Reading swaps in a nanobody aimed at a TRAM domain protein

The target is a TRAM domain-containing protein from Planctomycetia: MTAEKFETVLDEIRLRQGTRNPVVQLDTAGRTIRGRVGDFVVDRSSRRPHSPFGIVSIEQPGLVPGPLLLVQVADILEDGVREVPARRAALAGSGV

The starting nanobody, numbered sequentially along its chain, is: EVQLVESGGGLVQAGGSLRLSCVASGISKLRNYQAWYRQPPGNERDWVATILRERISYADSVKGRFTVSRDNAKNTLYLQMNSLEPEDTATYYCWDLLFDIWGQGTLVTVSS

The predicted pose of the binder on its target:
Amino acid sequence: MTAEKFETVLDEIRLRQGTRNPVVQLDTAGRTIRGRVGDFVVDRSSRRPHSPFGIVSIEQPGLVPGPLLLVQVADILEDGVREVPARRAALAGSGV
Amino acid sequence: EVQLVESGGGLVQAGGSLRLSCVASGISKLRNYQAWYRQPPGNERDWVATILRERISYADSVKGRFTVSRDNAKNTLYLQMNSLEPEDTATYYCWDLLFDIWGQGTLVTVSS
């Protein structure tokens, strides 16, 4: 998918969940990647790229901090971004 | 230094209307990167509506009854709430994605 489309989809999820760092599922041709969104960077180098290069970092579950996976946005399938619903109660311990 | 302030909450009878406001304090200008949330008593915060650039979207439970609008001259985001139901009782919050800040909330109580 394009960097512009990815940014729009990500911002929709961010606004729906009230966080800049939602958990998402990314479908690529070779695999599905699930984790918490870190940074999203678009490289619009002064060298006149034909297509802006987008990279998103994904913090995968496990040890904290978990390993960061760098994903090229171009490798994500069209409609390959899935929202993972926030689940506050399961992670907040005994609280509300 | 940047704060969001919600206002316009109050007590209203079922079927009534309220308009909530969200304004940024100081010199910061809101862009179209906000969402409205609500937290019913004793429950989690629920998404209500989003304004993202030129698109506005709503939760199914409020679609057709609630309308988001903006007054750029006043740097204010509005939530017009019509046909209010007791289930709409909650503290309403605005959130700005770009500044990553929440308002303190405004209480809406809808009596039957």

Every structure and binding change here is a computer prediction, not an experimental observation.

Q: The first parent, meaning the best design so far, is the starting nanobody. Its D100, in CDR3, rests against the target's loop residue R20. Is D100->Q a predicted upgrade for binding?

A: No, it's a downgrade. Q100 still touches R20, but the binder's L98 loses its backbone hydrogen bond to that arginine, and its W95 and W102 lose contact with target R14 and G18, respectively. Removing a negative charge beside an arginine may loosen this part of the interface.

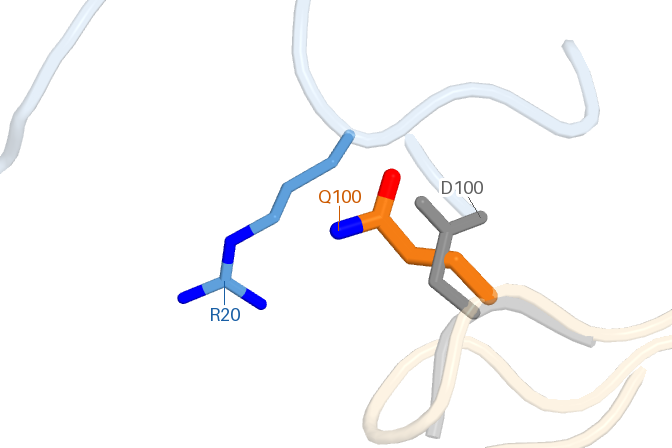
D100->Q beside target R20, with the old side chain in gray, the new one in orange and target residues in blue. In every panel, a dashed line is a polar contact in that particular model; the text goes by what most predictions agree on, which may be fewer bonds.

Q: The binder's I51, in CDR2, grazes target L15, while its L97, in CDR3, lies against target D11, R14, L15 and R20. Where does I51->Y/L97->F stand relative to the parent in predicted binding?

A: Far behind, with no dependable placement on the target. Both swaps introduce aromatic rings that may crowd their surroundings, but neither can be blamed separately.

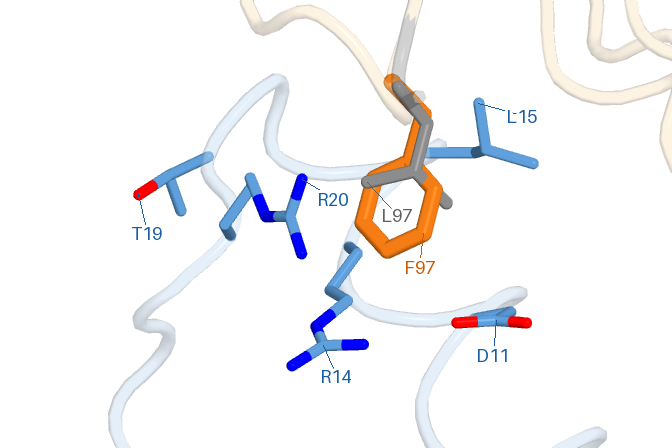
L97->F near target D11, R14, L15, T19 and R20, with the mutant laid onto the parent's pose.

Q: The binder's L97 touches both charged and nonpolar target residues. True or false: L97->D is predicted to bind less tightly than the parent.

A: True, by a wide margin, and no reliable complex emerges. Aspartate could in principle pair with the target's arginines, but here it probably puts a charge against the target's greasy L15 and close to its acidic D11.

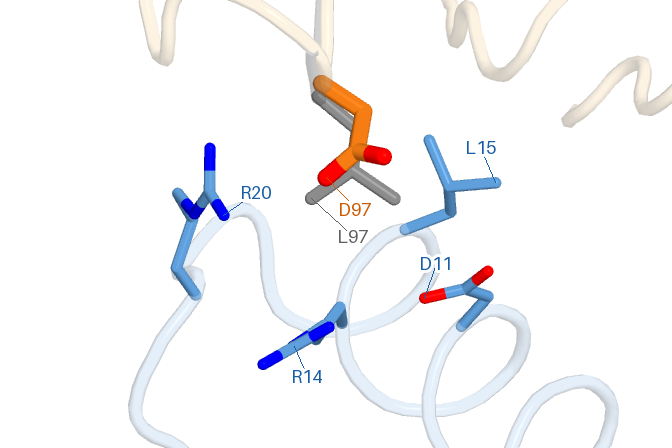
L97->D near target D11, R14, L15 and R20, with the mutant laid onto the parent's pose.

Q: Lysine would bring a positive charge to where the binder's L97 meets target D11, R14, L15 and R20. Would L97->K be expected to outcompete the parent?

A: No, it would probably lose heavily, and its position on the target is uncertain. Any attraction to D11 may be outweighed by the nearby arginines and the cost of burying a charge. This spot seems to reject either sign.

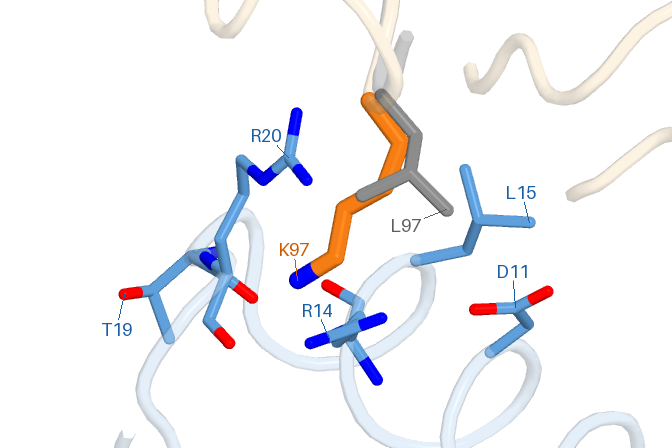
L97->K near target D11, R14, L15, T19 and R20, with the mutant laid onto the parent's pose.

Q: The binder's Y33, in CDR1, only brushes target D11 and L15. Is Y33->G an upgrade in predicted binding?

A: Yes, and this mutant becomes the parent. G33 keeps just a faint contact with L15. The binder's R53 loses its salt bridge to target D11, and the backbone hydrogen bond to target R20 now comes from L97 instead of L98. These contacts do not explain the gain, though removing a bulky ring may let the loops settle more comfortably.

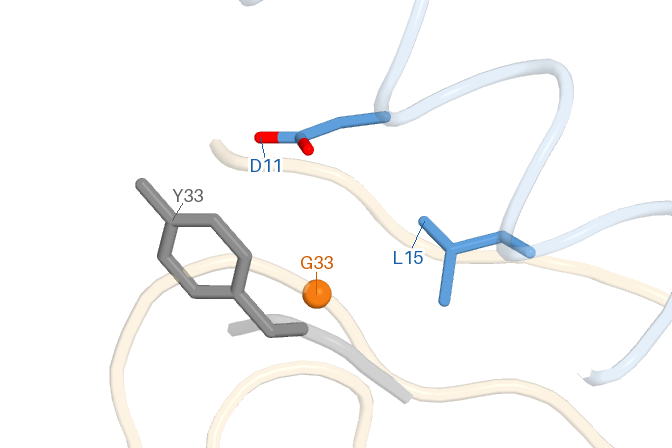
Y33->G beside target D11 and L15.

Q: In this parent, L52 of CDR2 sits against D11 and L15 on the target's helix. Where does L52->I stand in predicted binding?

A: Behind the parent, although I52 touches the same residues. Isoleucine branches closer to the backbone than leucine does, so the cost may lie in a subtle mismatch of shape.

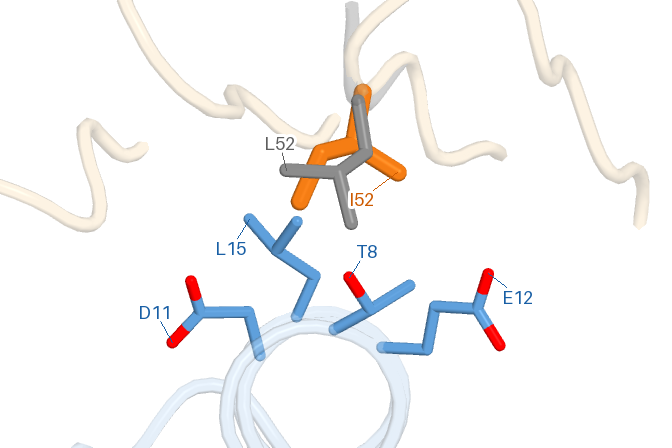
L52->I near target T8, D11, E12 and L15.

Q: The parent's L97 contacts target D11, R14 and L15, and its backbone hydrogen-bonds to R20. True or false: L97->I binds less tightly in the model.

A: True. I97 keeps all those contacts, so they offer no explanation. Matching leucine's size and greasiness is apparently no guarantee of matching its fit.

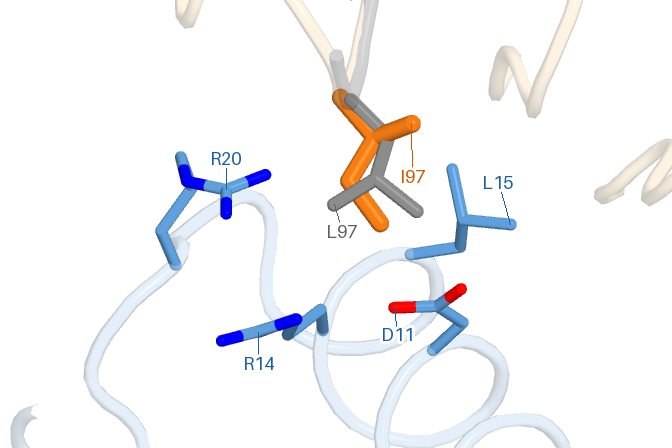
L97->I among target D11, R14, L15 and R20.

Q: Serine would put a small polar group where the binder's L97 covers target D11, R14 and L15. Would L97->S be expected to outcompete the parent?

A: No, it would probably lose. S97 retains L15 and the backbone bond to R20 but no longer reaches D11 or R14, and the binder's W95 slips off R20. The likely cost is lost nonpolar packing, which the backbone bond cannot replace.

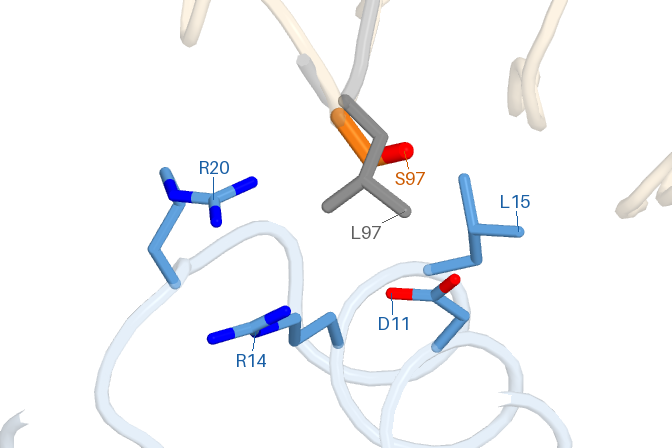
L97->S among target D11, R14, L15 and R20.

Q: Valine is nonpolar but shorter than the binder's L97, which reaches target D11, R14 and L15. Is L97->V a predicted upgrade?

A: No, it's a sideways move, and the parent stays. V97 gives up D11 but keeps R14, L15 and the backbone bond to R20, suggesting that touching D11 is dispensable here. Why valine fares better than isoleucine is unclear from the contacts.

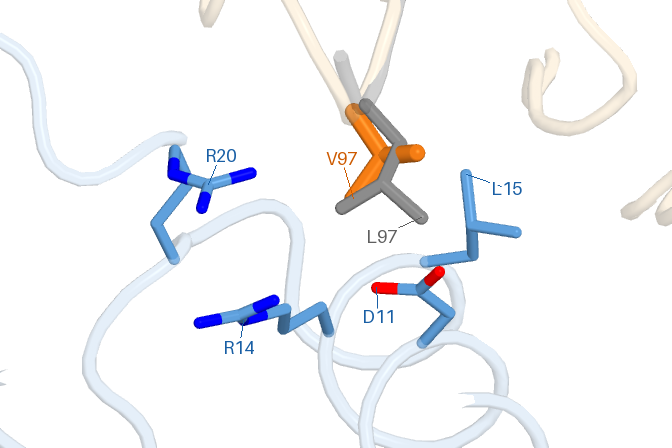
L97->V among target D11, R14, L15 and R20, with the parent laid onto the mutant's pose.

Q: The parent's G33 just skims target L15, and its L97 lies across D11, R14 and L15. Where does G33->K/L97->I stand in predicted binding?

A: Behind the parent. K33 forms salt bridges with target E7 and D11, and I97 keeps leucine's contacts. Since L97->I also loses alone, lysine may not be at fault, but its salt bridges do not rescue the mutant. Exposed charge pairs often earn little because water competes for both partners.

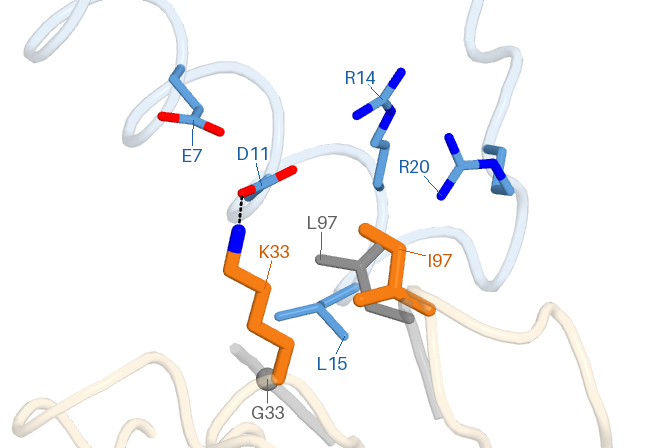
G33->K/L97->I near target E7, D11, R14, L15 and R20.

Q: The binder's A35, in CDR1, presses on target L15, which its L97 also touches. True or false: A35->T/L97->G is predicted to bind less tightly than the parent.

A: True, much less tightly, and the model finds no convincing arrangement. Glycine removes the packing side chain at 97, while threonine adds bulk and polarity beside L15. Either or both could be responsible.

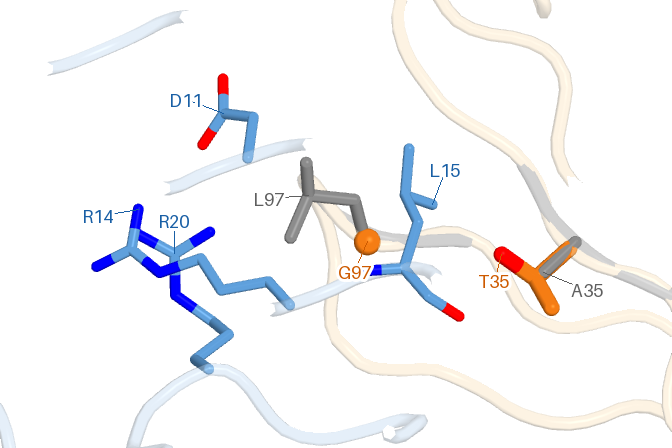
A35->T/L97->G near target D11, R14, L15 and R20, with the mutant laid onto the parent's pose.

Q: Consider again the binder's G33, at the fringe of target L15, and L97, against D11, R14 and L15. Would G33->V/L97->A be expected to outcompete the parent?

A: No, it would probably lose by a long way, and its docking is unresolved. Alanine likely covers too little of the helix. Yet the similarly small serine keeps a pose, so valine at 33 may share the blame.

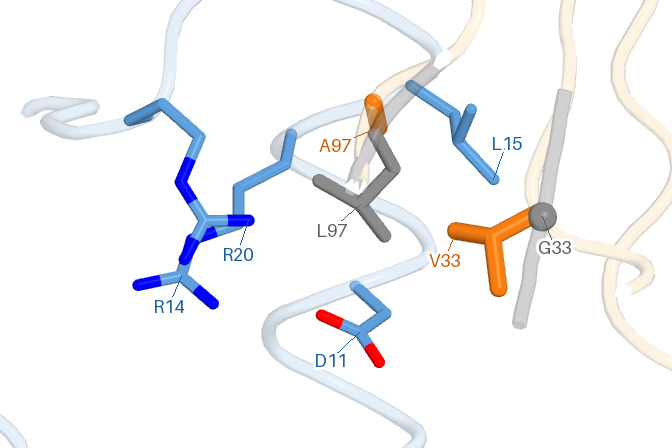
G33->V/L97->A near target D11, R14, L15 and R20.

Q: In CDR1, the binder's Q34 has only a glancing contact with target L15, while A35 sits against it. Is Q34->L/A35->W a predicted upgrade?

A: No, it's a steep downgrade, with no trustworthy binding geometry. Tryptophan could fill the space that L15 needs, although the swap at 34 cannot be cleared.

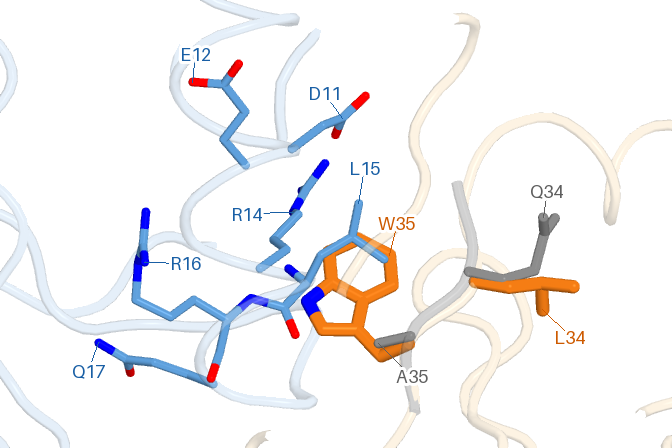
Q34->L/A35->W near target D11, E12, R14, L15, R16 and Q17, with the mutant laid onto the parent's pose.

Q: In CDR2, the binder's T50 touches target L15, and its L52 touches D11 and L15. Where does T50->G/L52->D stand in predicted binding?

A: Far behind the parent. G50 makes no lasting target contact, and D52, though still against L15, brings its negative charge close to D11. The binder's W95 also loses target R20. Repulsion and thinner packing are both plausible causes.

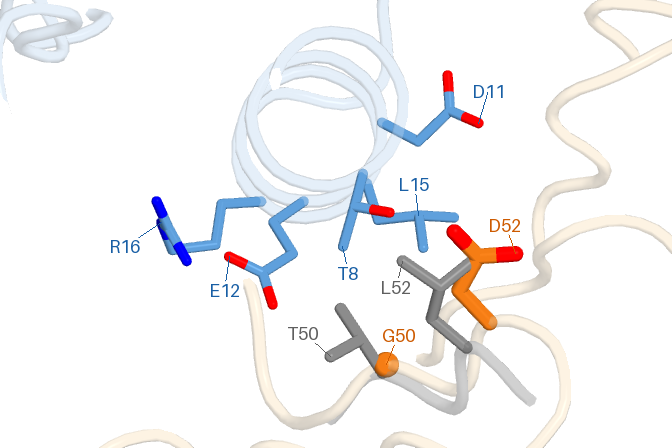
T50->G/L52->D near target T8, D11, E12, L15 and R16.

Q: The binder's R55, in CDR2, forms a salt bridge with target E12, while L97 packs against the helix and bonds to R20 through its backbone. True or false: R55->A/L97->P binds less tightly in the model.

A: True, far less tightly, and no credible pose remains. Proline restricts the backbone and lacks an amide hydrogen, so it may distort CDR3. Alanine cannot form the salt bridge, but this pair does not show whether that matters.

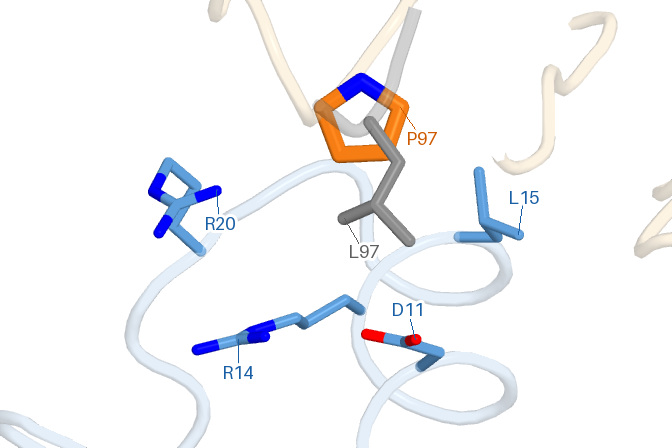
L97->P near target D11, R14, L15 and R20, with the mutant laid onto nothing but its own modelled structure.

Q: The binder's I51 makes only marginal contact with target L15. Would I51->L be expected to outcompete the parent?

A: Probably not; they look evenly matched, and the parent is kept. L51 is just as peripheral, which likely explains why a similar side chain changes so little.

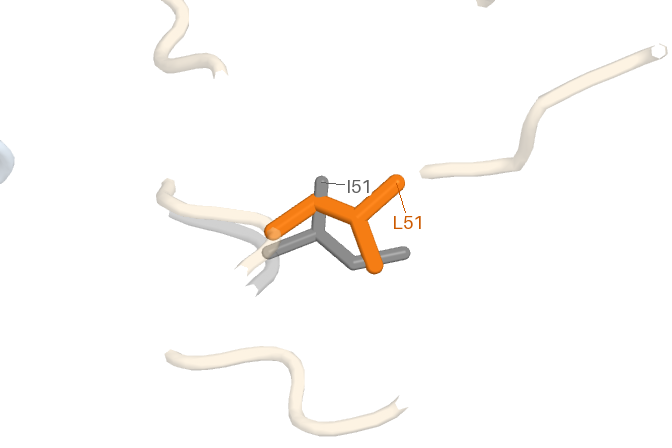
I51->L, with no target residue close enough to be drawn.

Q: The binder's W95, in CDR3, spans R14 and L15 on the target's helix and G18, T19 and R20 in the following loop. Is W95->F a predicted upgrade?

A: No, it's a downgrade. F95 reaches only L15 and G18. Tryptophan's broader ring system seems necessary to cover both helix and loop.

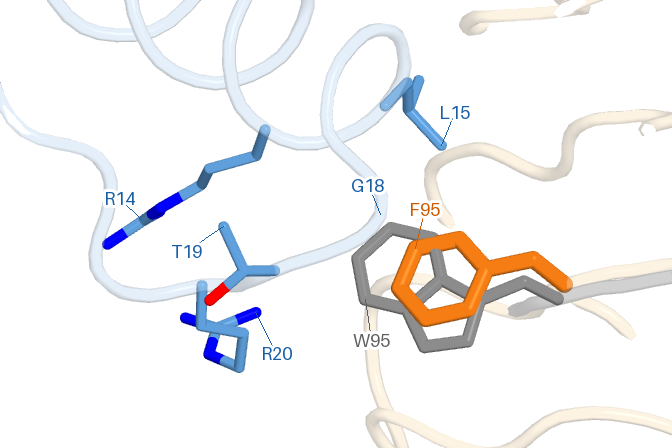
W95->F among target R14, L15, G18, T19 and R20.

Q: The binder's T50 rests on target L15, and its R55 pairs with target E12. Where does T50->S/R55->S stand in predicted binding?

A: Ahead of the parent, which it replaces. S50 still touches L15, S55 has no consistent target contact, and the binder's W95 loses R20. The contacts do not account for the gain, and neither swap can be credited alone. The salt bridge to E12 does appear dispensable.

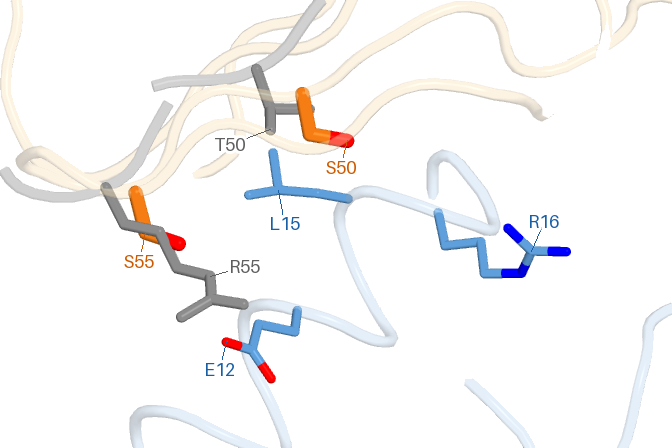
T50->S/R55->S near target E12, L15 and R16.

The best design overall carries Y33->G/T50->S/R55->S. It is predicted to bind far better than the start, with moderate confidence in the modelled interface. Its sequence is: EVQLVESGGGLVQAGGSLRLSCVASGISKLRNGQAWYRQPPGNERDWVASILRESISYADSVKGRFTVSRDNAKNTLYLQMNSLEPEDTATYYCWDLLFDIWGQGTLVTVSS

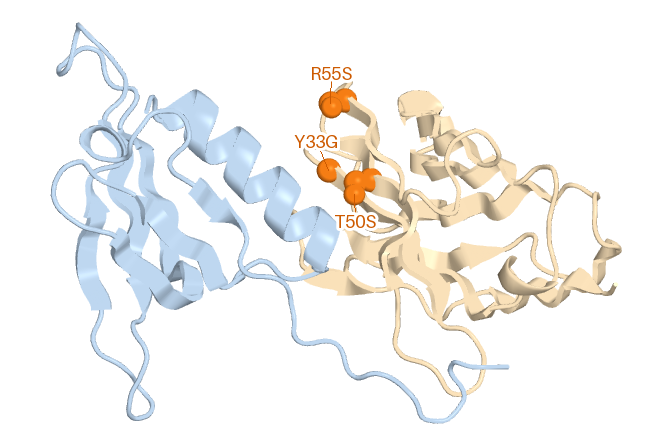
The final complex, with the target in pale blue, the binder in pale orange and side chains that differ from the start as orange spheres.

The predictions favor a binder that surrounds the target's L15 with snug, uncharged side chains: tryptophan at 95, leucine or valine at 97, leucine at 52 and the small alanine at 35. The framework completes the grip, though it goes untested here. Y37 hydrogen-bonds to the target backbone from L15 through G18, W47 rests on R16, and W102 on G18. The binder's R53 hydrogen-bonds to target T8, while the backbone of 97 and an aspartate at 100 engage target R20.

Around this core, the predictions favor less bulk, with glycine at 33 and serines together at 50 and 55. They argue against a charge or serine at 97, isoleucine at 52 or 97, and a smaller ring at 95. Paired swaps also cast suspicion on bulk at 35, an acid at 52, and an aromatic ring, glycine, alanine or proline at 97. Close fit appears to matter more than salt bridges to the target's acidic residues.